Q: The target is an alanine racemase C-terminal domain-containing protein from Actinomycetota: MSSRANPGKLRRELRFDRTIVNQNLSSLSLEFDTVKPLISAMNEPNGLLDLHGTELLLLEKVLGLRTEKPAVSLVGELVSVKQVPQGTGVSYGYLSRTSNQSNLALVALGFSDGLPRSATNLLRAGIAGQVFGGIGRIAMDQCVFDIGDAKFEVGSEVTLFGAHYSLEALAKDSGFTPLEILGRITARVTRTWVE

The starting binder is a nanobody: QVQLVESGGGLVQPGGSLRLSCAASGFTFRDYQLYWVRQAPGKGPEWLSHMLLLFNKIKYTDSVKGRFTISRDNAKNTLYLQMNSLKPDDTAVYYCVARNILDPTIQYWGQGTQVTVSS

Backbone model:
Amino acid sequence: MSSRANPGKLRRELRFDRTIVNQNLSSLSLEFDTVKPLISAMNEPNGLLDLHGTELLLLEKVLGLRTEKPAVSLVGELVSVKQVPQGTGVSYGYLSRTSNQSNLALVALGFSDGLPRSATNLLRAGIAGQVFGGIGRIAMDQCVFDIGDAKFEVGSEVTLFGAHYSLEALAKDSGFTPLEILGRITARVTRTWVE
Amino acid sequence: QVQLVESGGGLVQPGGSLRLSCAASGFTFRDYQLYWVRQAPGKGPEWLSHMLLLFNKIKYTDSVKGRFTISRDNAKNTLYLQMNSLKPDDTAVYYCVARNILDPTIQYWGQGTQVTVSS
């Protein structure tokens, strides 16, 4: 059952799709065991800092970072939902305001996890097959999404980048490369592998 | 211009040894997966061994494992194949092959060197 958070811990995952990785390796005439040092670097905090030149280019191809089927997603947890009236200020500094009465979803991923602060108001959250826009500044430990009239349970899985909003799109919107964003993801985010 | 030039082939008796060399120019080994391939008369190519320098990975096919050793000298840009306990079945033309890690359709072949194992 891969749908449940670890009890007693907020879900923060950098999730890798082994099937997509293996497909990309096959097209490069490589095997997973052959590139294990590269895979290990992805699993370690700051591990990408030890990679150079061809290693980084190979990683980009293995993860499909420039394709329609990237092998990596960032997953967080919904920790609060609050209904607010039209014109409500959001996050510290109140730089953004709701345009309607809305439910605001608070997600436990912030810039201390590696989200670029330059993506303020640009994030796209995937929740239960729906996509919602970020609102307000990205805080140290959390970010906020305007989910309109939608209702979701606390503990729900929230995808920050993945199939709905690619890492490449987030990188473009925030002024980084996909590898720069991946390299910023901190140790607090667990690296996991799925089939 | 990329070139791979094999040398060290010849006639040897069963049980003997040979060391093949492959001098490379026009590229750096680090960005390539390196192979020794042989082709016996009337048969298709057999990919014997490969070396991926990027991760220090070496593999051999079962037919040569324990008898053949692939190695390199990066200063000389040269790949080697040490062949021990040679058998008549090892008789073939031996090729050095370099395949680009990022695009395997980019590959370079040497001209080959003949190895003949007979009494």
């Amino acid at each position: 059952m891969s749908s449940r958070a670890n009890p007693g811990k907020l879900r923060r995952e950098l999730r890798f799709d082994r099937t997509i990785v293996n497909q990309n390796l096959s097209s490069l005439s490589l095997e997973f065991d052959t590139v294990k040092p590269l895979i290990s670097a992805m699993n370690e905090p700051n591990g990408l800092l030890d990679l150079h030149g061809t290693e980084l280019l190979l990683l980009e191809k293995v993860l499909g970072l420039r394709t329609e089927k990237p092998a990596v997603s960032l997953v967080g947890e919904l920790v609060s939902v609050k209904q607010v009236p039209q014109g409500t200020g959001v996050s510290y500094g109140y730089l953004s305001r709701t345009s309607n009465q809305s439910n605001l979803a608070l997600v436990a991923l912030g810039f201390s996890d590696g989200l670029p602060r330059s993506a303020t108001n640009l994030l796209r959250a995937g929740i239960a097959g729906q996509v919602f826009g970020g609102i307000g500044r990205i805080a140290m430990d959390q970010c906020v999404f305007d989910i309109g009239d939608a209702k979701f349970e606390v503990g729900s899985e929230v995808t920050l980048f993945g199939a709905h909003y690619s890492l490449e799109a987030l990188a473009k919107d925030s002024g980084f490369t996909p590898l720069e964003i991946l390299g910023r993801i901190t140790a607090r985010v667990t690296r996991t592998w799925v089939e | 211009q990329v070139q791979l030039v094999e040398s060290g082939g010849g006639l040897v008796q069963p049980g003997g040894s040979l060391r093949l060399s492959c001098a490379a120019s026009g590229f750096t080994f680090r960005d390539y997966q390196l192979y020794w391939v042989r082709q016996a008369p009337g048969k298709g190519p057999e990919w014997l061994s490969h070396m991926l320098l990027l991760f220090n990975k070496i593999k051999y096919t079962d037919s040569v494992k324990g008898r053949f050793t692939i190695s390199r000298d990066n200063a000389k840009n040269t790949l080697y194949l040490q062949m021990n306990s040679l058998k008549p079945d090892d008789t073939a033309v031996y090729y050095c092959v370099a395949r680009n890690i990022l695009d395997p359709t980019i590959q370079y072949w040497g001209q080959g060197t003949q190895v003949t194992v007979s009494s």

How does it sit on the target?

A: The structures and binding effects here all come from computer models, not from measurement. Residues are numbered sequentially along each chain, without an antibody numbering scheme.

The nanobody covers a largely helical patch. In CDR2, Phe55 nestles among target Val35, Pro37, Leu38 and Leu58, while binder Leu52 and Lys57 rest on target Thr34 and binder Leu54 on target Glu55. In CDR3, Ile101 meets target Leu58, Leu102 lies across target Thr54, Leu57, Leu58 and Lys61, and Pro104 touches target Leu28. Binder Asp31 hydrogen-bonds to target Thr54, and binder Arg30 and Lys59 form salt bridges with target Glu55 and Glu31, respectively. This design is the initial running best.

Q: Would Asp31Asn likely compromise the binder's hold on the target?

A: Yes, likely severely. Asp31 in CDR1 hydrogen-bonds to target Thr54, whereas the mutant has no reliable modelled pose. Asparagine is nearly the same size, so the site may depend on the charged carboxylate as a hydrogen-bond acceptor.

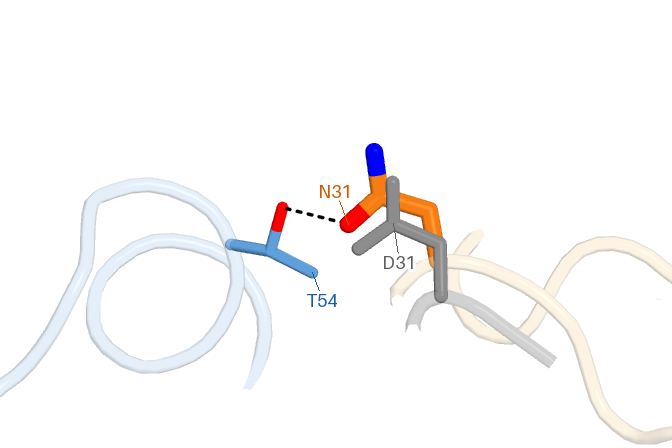
Asp31Asn beside target Thr54, with the old side chain gray, the new one orange and the target blue. The close-ups each come from a single predicted structure, whose polar contacts are dashed; only those that persist from model to model count as bonds in the text.

Q: Should I prioritize Phe55Tyr when choosing which binders to make?

A: No, predicted binding falls sharply. Phenylalanine sits among target Val35, Pro37, Leu38 and Leu58, but with tyrosine the binder cannot be placed with confidence. The added hydroxyl probably finds neither room nor a partner in this nonpolar pocket.

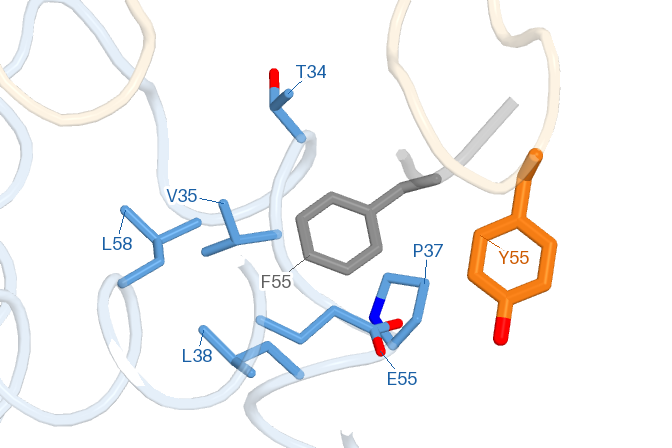
Phe55Tyr laid onto the earlier pose, with target Thr34, Val35, Pro37, Leu38, Glu55 and Leu58.

Q: Is the Leu102Trp mutant an improvement over the running best?

A: No, it's a predicted step backward. Leucine lies along target Thr54, Leu57, Leu58 and Lys61. The mutant adopts a different pose, with tryptophan against target Arg18, Phe32, Ile39 and Trp193, suggesting that the bulky ring fits the original site poorly.

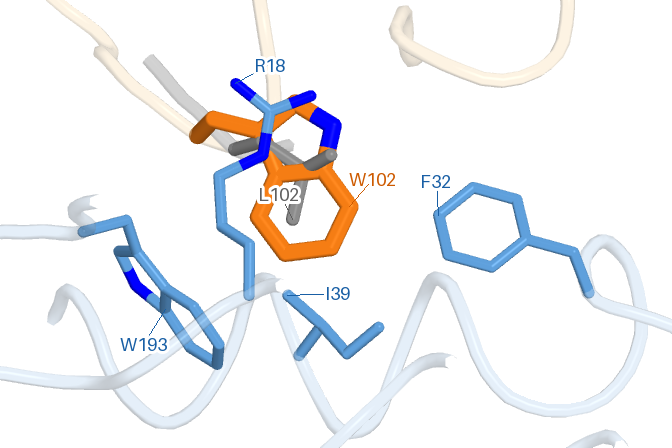
Leu102Trp with the old binder laid onto the new pose, near target Arg18, Phe32, Ile39 and Trp193.

Q: Imagine a binder that differs from the running best only by Arg30Ser/Lys57Gln/Ile101Val. How would its affinity compare?

A: Its predicted affinity is much lower. The original residues supply a salt bridge to target Glu55 and packing against target Thr34 and Leu58, and the mutant finds no convincing pose. Two positive charges and a methyl group disappear together, so no single substitution can be blamed.

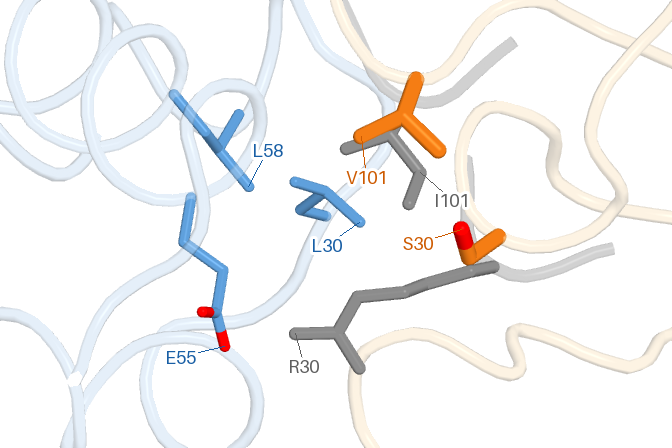
Ile101Val and Arg30Ser with target Leu30, Glu55 and Leu58.

Q: How would binding shift if the binder took on Leu102Pro?

A: It would likely weaken greatly. Leucine's packing along the target helix from Thr54 to Lys61 gives way to an uncertain pose. Proline probably cannot reach as far and may also distort CDR3.

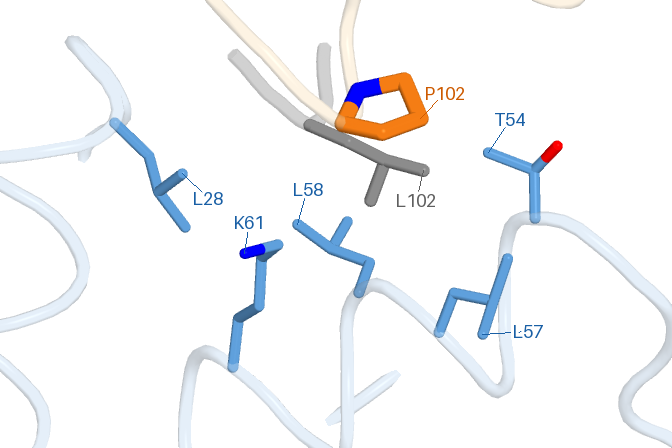
Leu102Pro laid onto the earlier pose, with target Leu28, Thr54, Leu57, Leu58 and Lys61.

Q: Would Pro104Tyr likely compromise the hold?

A: Yes, the predicted hold is far weaker. Proline rests against target Leu28, while the tyrosine mutant has no dependable placement. The compact ring may both fit that spot and keep CDR3 in shape, which a large aromatic side chain would struggle to do.

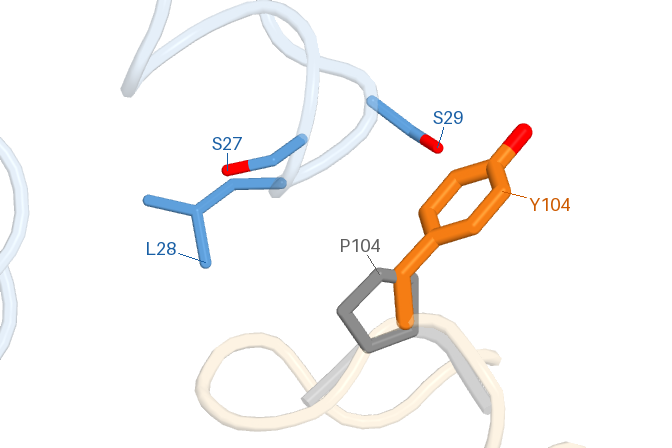
Pro104Tyr laid onto the earlier pose, with target Ser27, Leu28 and Ser29.

Q: Should I prioritize Lys59Asn?

A: There's no particular reason to, as predicted binding is about unchanged. The salt bridge to target Glu31 goes, asparagine finds no lasting partner, and binder Leu52 loses touch with target Thr34. That bridge seems dispensable, perhaps because water competes for both charges. The starting design remains the running best.

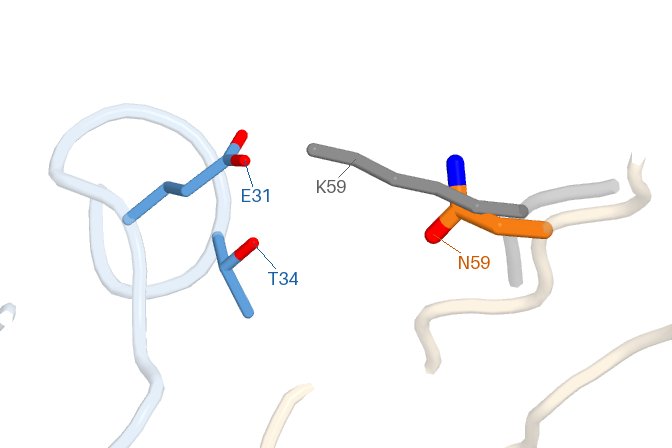
Lys59Asn with target Glu31 and Thr34.

Q: Is Leu54Val an improvement for binding the target?

A: No, it's a large predicted step backward. Binder Leu54 leans on target Glu55, and with valine no clear pose emerges. Valine is shorter and branches nearer the backbone, so it may fail to reach the helix.

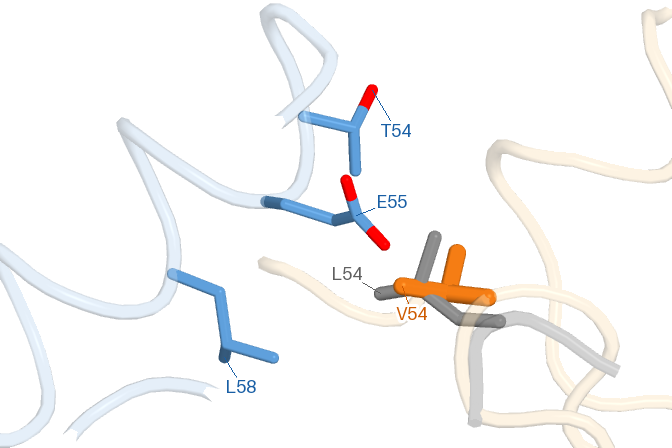
Leu54Val with target Thr54, Glu55 and Leu58.

Q: If the only difference were Ile101His, how would affinity compare?

A: It is expected to be much lower. Isoleucine contacts target Leu58, whereas the histidine mutant has no trustworthy pose. A polar ring is probably a poor partner for that greasy surface.

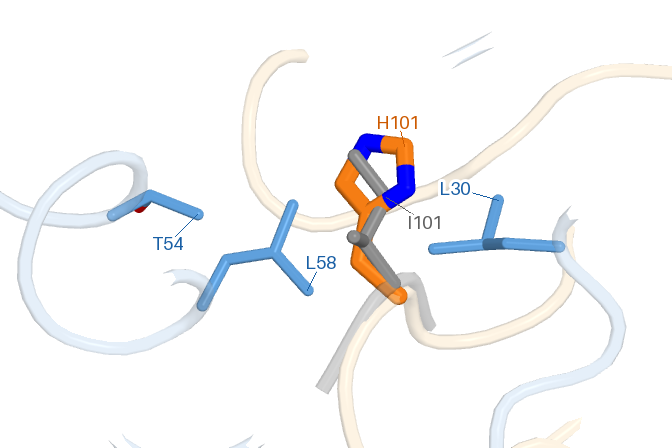
Ile101His laid onto the earlier pose, with target Leu30, Thr54 and Leu58.

Q: How would binding shift with Ile101Phe?

A: It would likely weaken greatly. The pose that holds isoleucine against target Leu58 again becomes uncertain. Since phenylalanine is nonpolar, shape appears to matter too, and the space may not admit a broad, flat ring.

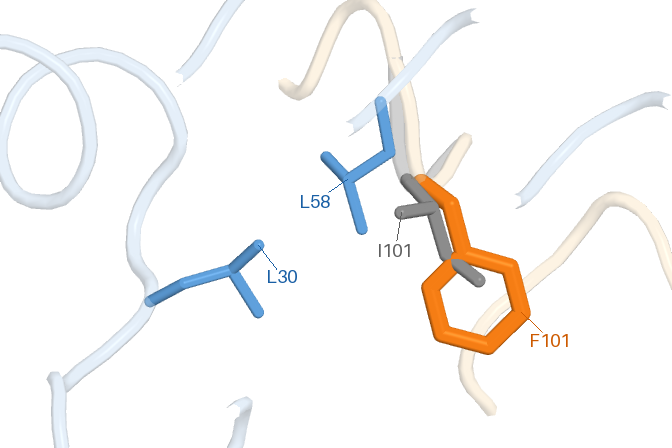
Ile101Phe laid onto the earlier pose, with target Leu30 and Leu58.

Q: Would Leu52Ile likely compromise the hold?

A: Unlikely; the predicted hold tightens. Leucine rests on target Thr34, while isoleucine only grazes target Leu30 and Thr34. The new contacts arise nearby: binder Gln33 hydrogen-bonds to the backbone of target Leu28, and binder Phe55 reaches target Thr34. Moving the branch point may let these neighbours settle closer. Leu52Ile is carried forward in the running best.

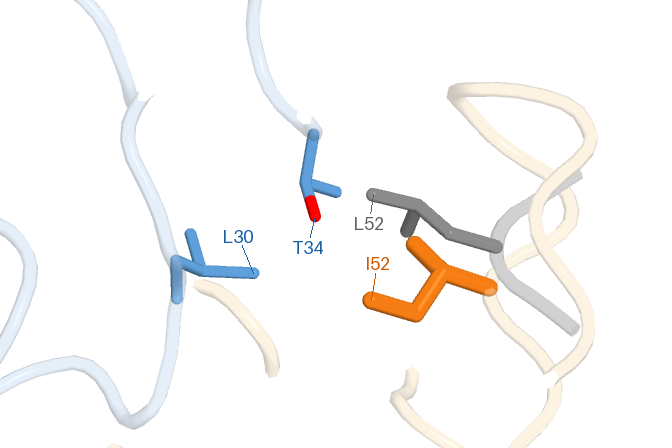
Leu52Ile with target Leu30 and Thr34.

Q: Should I prioritize Leu54Ile/Phe55Leu/Ile101Ala?

A: No, computed binding falls steeply. The original residues touch target Glu55, the pocket around Val35 and Leu38, and Leu58, and the mutant has no credible pose. Lost nonpolar bulk is a plausible cause, though the substitutions' effects cannot be separated.

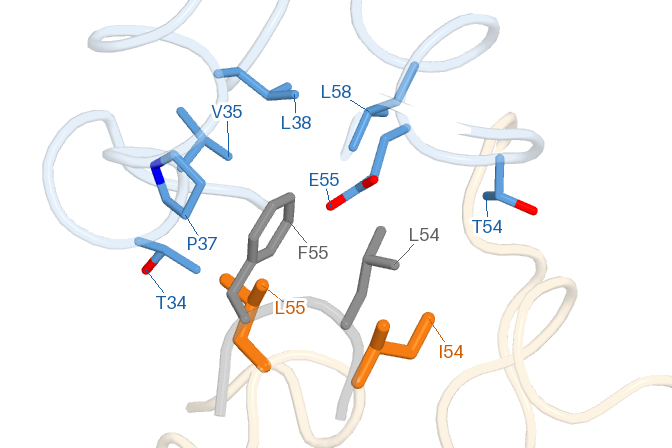
Phe55Leu and Leu54Ile laid onto the earlier pose, with target residues including Val35, Pro37, Leu38, Glu55 and Leu58.

Q: Is Ile101Leu an improvement over the running best?

A: No, it's predicted to be on par. The side chain trades target Leu58 for target Leu30, and binder Gln33 gains a hydrogen bond to the backbone of target Ser29. An aliphatic residue of the same size seems to fit where rings do not. The running best keeps Ile101.

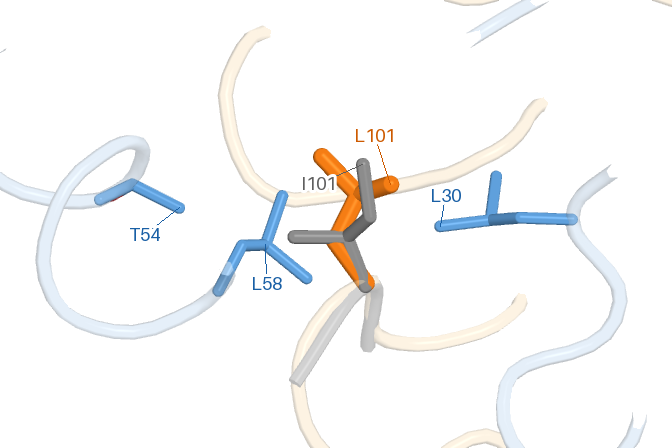
Ile101Leu with target Leu30, Thr54 and Leu58.

Q: Imagine the running best with Lys57His/Asn100Pro/Ile101Leu. How would its affinity compare?

A: Its predicted affinity is higher. His57 keeps lysine's contact with target Thr34, and position 100 has no consistent target contact before or after. Leu101 spans target Leu30, Thr54 and Leu58, where isoleucine meets only Leu58. Target Ser29 gains a hydrogen bond from binder Arg99 and packing from binder Pro104, while binder Lys59 loses its salt bridge.

Proline may stiffen CDR3 in a useful shape, but no substitution can take sole credit, and Ile101Leu alone makes little difference. All three join Leu52Ile in the running best.

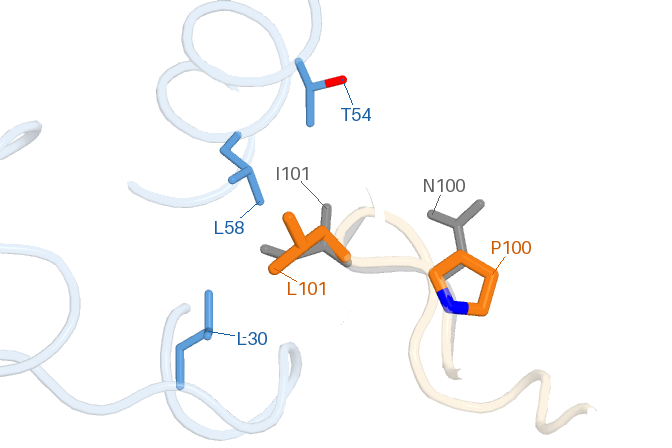
Ile101Leu and Asn100Pro with target Leu30, Thr54 and Leu58.

Q: How would binding shift if the binder took on Pro104Leu?

A: It would likely weaken greatly. Leucine touches target Leu28 and Ser29 as proline does, and binder His57 even gains a hydrogen bond to target Thr34. However, binder Arg99 loses its bond to target Ser29, and binder Leu101 leaves target Leu30 and Leu58. Together with Pro104Tyr, this suggests that proline helps position the rest of CDR3.

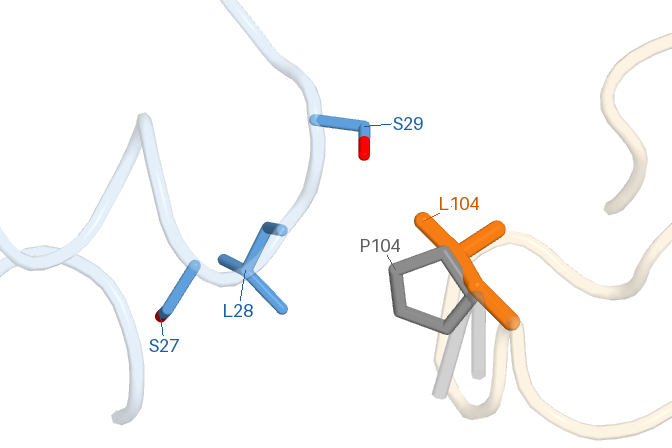
Pro104Leu with target Ser27, Leu28 and Ser29.

Q: Would Gln33His likely compromise the hold?

A: Unlikely; the hold is expected to tighten. Histidine keeps glutamine's hydrogen bond to the backbone of target Leu28 and adds packing against target Ser29 and Leu30. A ring that does both jobs apparently outweighs the contacts lost between binder Leu101 and target Leu30, and between binder Leu102 and target Thr54. Gln33His joins the running best.

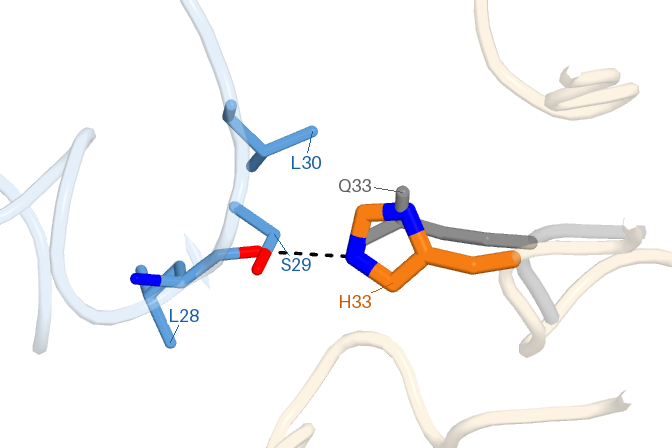
Gln33His with target Leu28, Ser29 and Leu30.

Q: Should I prioritize Lys59Arg?

A: There's no particular reason to; predicted binding stays about the same. Lysine now only brushes target Glu31, and arginine makes no persistent contact. As with asparagine, the position seems to contribute little, and Lys59 stays.

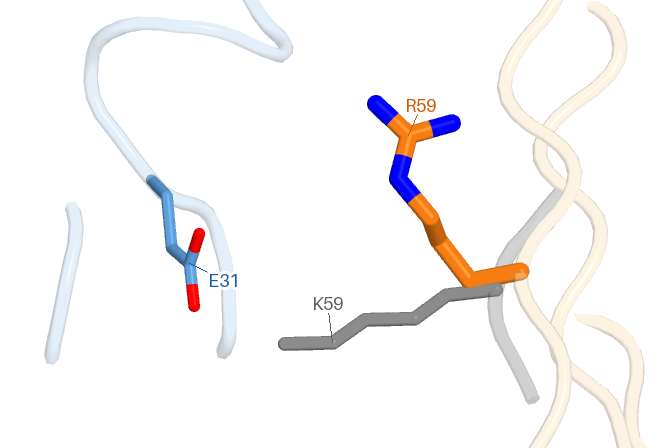
Lys59Arg with target Glu31.

Q: Which design comes out best overall?

A: The one carrying Gln33His/Leu52Ile/Lys57His/Asn100Pro/Ile101Leu, which is predicted to bind far better than the start: QVQLVESGGGLVQPGGSLRLSCAASGFTFRDYHLYWVRQAPGKGPEWLSHMILLFNHIKYTDSVKGRFTISRDNAKNTLYLQMNSLKPDDTAVYYCVARPLLDPTIQYWGQGTQVTVSS

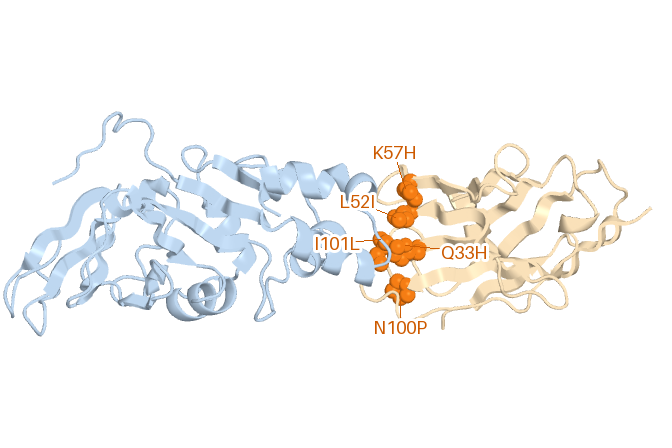
The whole final complex, with the target pale blue, the binder pale orange and the side chains that differ from the start as orange spheres.

Q: What does this target want from a binder?

A: The predictions favor closely fitted nonpolar side chains against its helices. That means binder Phe55 in the pocket lined by target Val35, Pro37, Leu38 and Leu58, binder Leu54 and Leu102 along the target helix from Thr54 to Lys61, and leucine or isoleucine at binder position 101.

Around that core, they favor hydrogen bonds from binder Asp31 to target Thr54, binder His33 to the backbone of target Leu28, and binder Arg99 to target Ser29, with binder Pro104 against target Leu28. Binder Ile52 appears to help indirectly, while His57 and Pro100 are supported only as part of a combination. A salt bridge from position 59 looks optional.

They argue against asparagine at binder position 31, a shorter side chain at 54, an added hydroxyl at 55, aromatic rings at 101, tryptophan or proline at 102, and larger replacements for Pro104.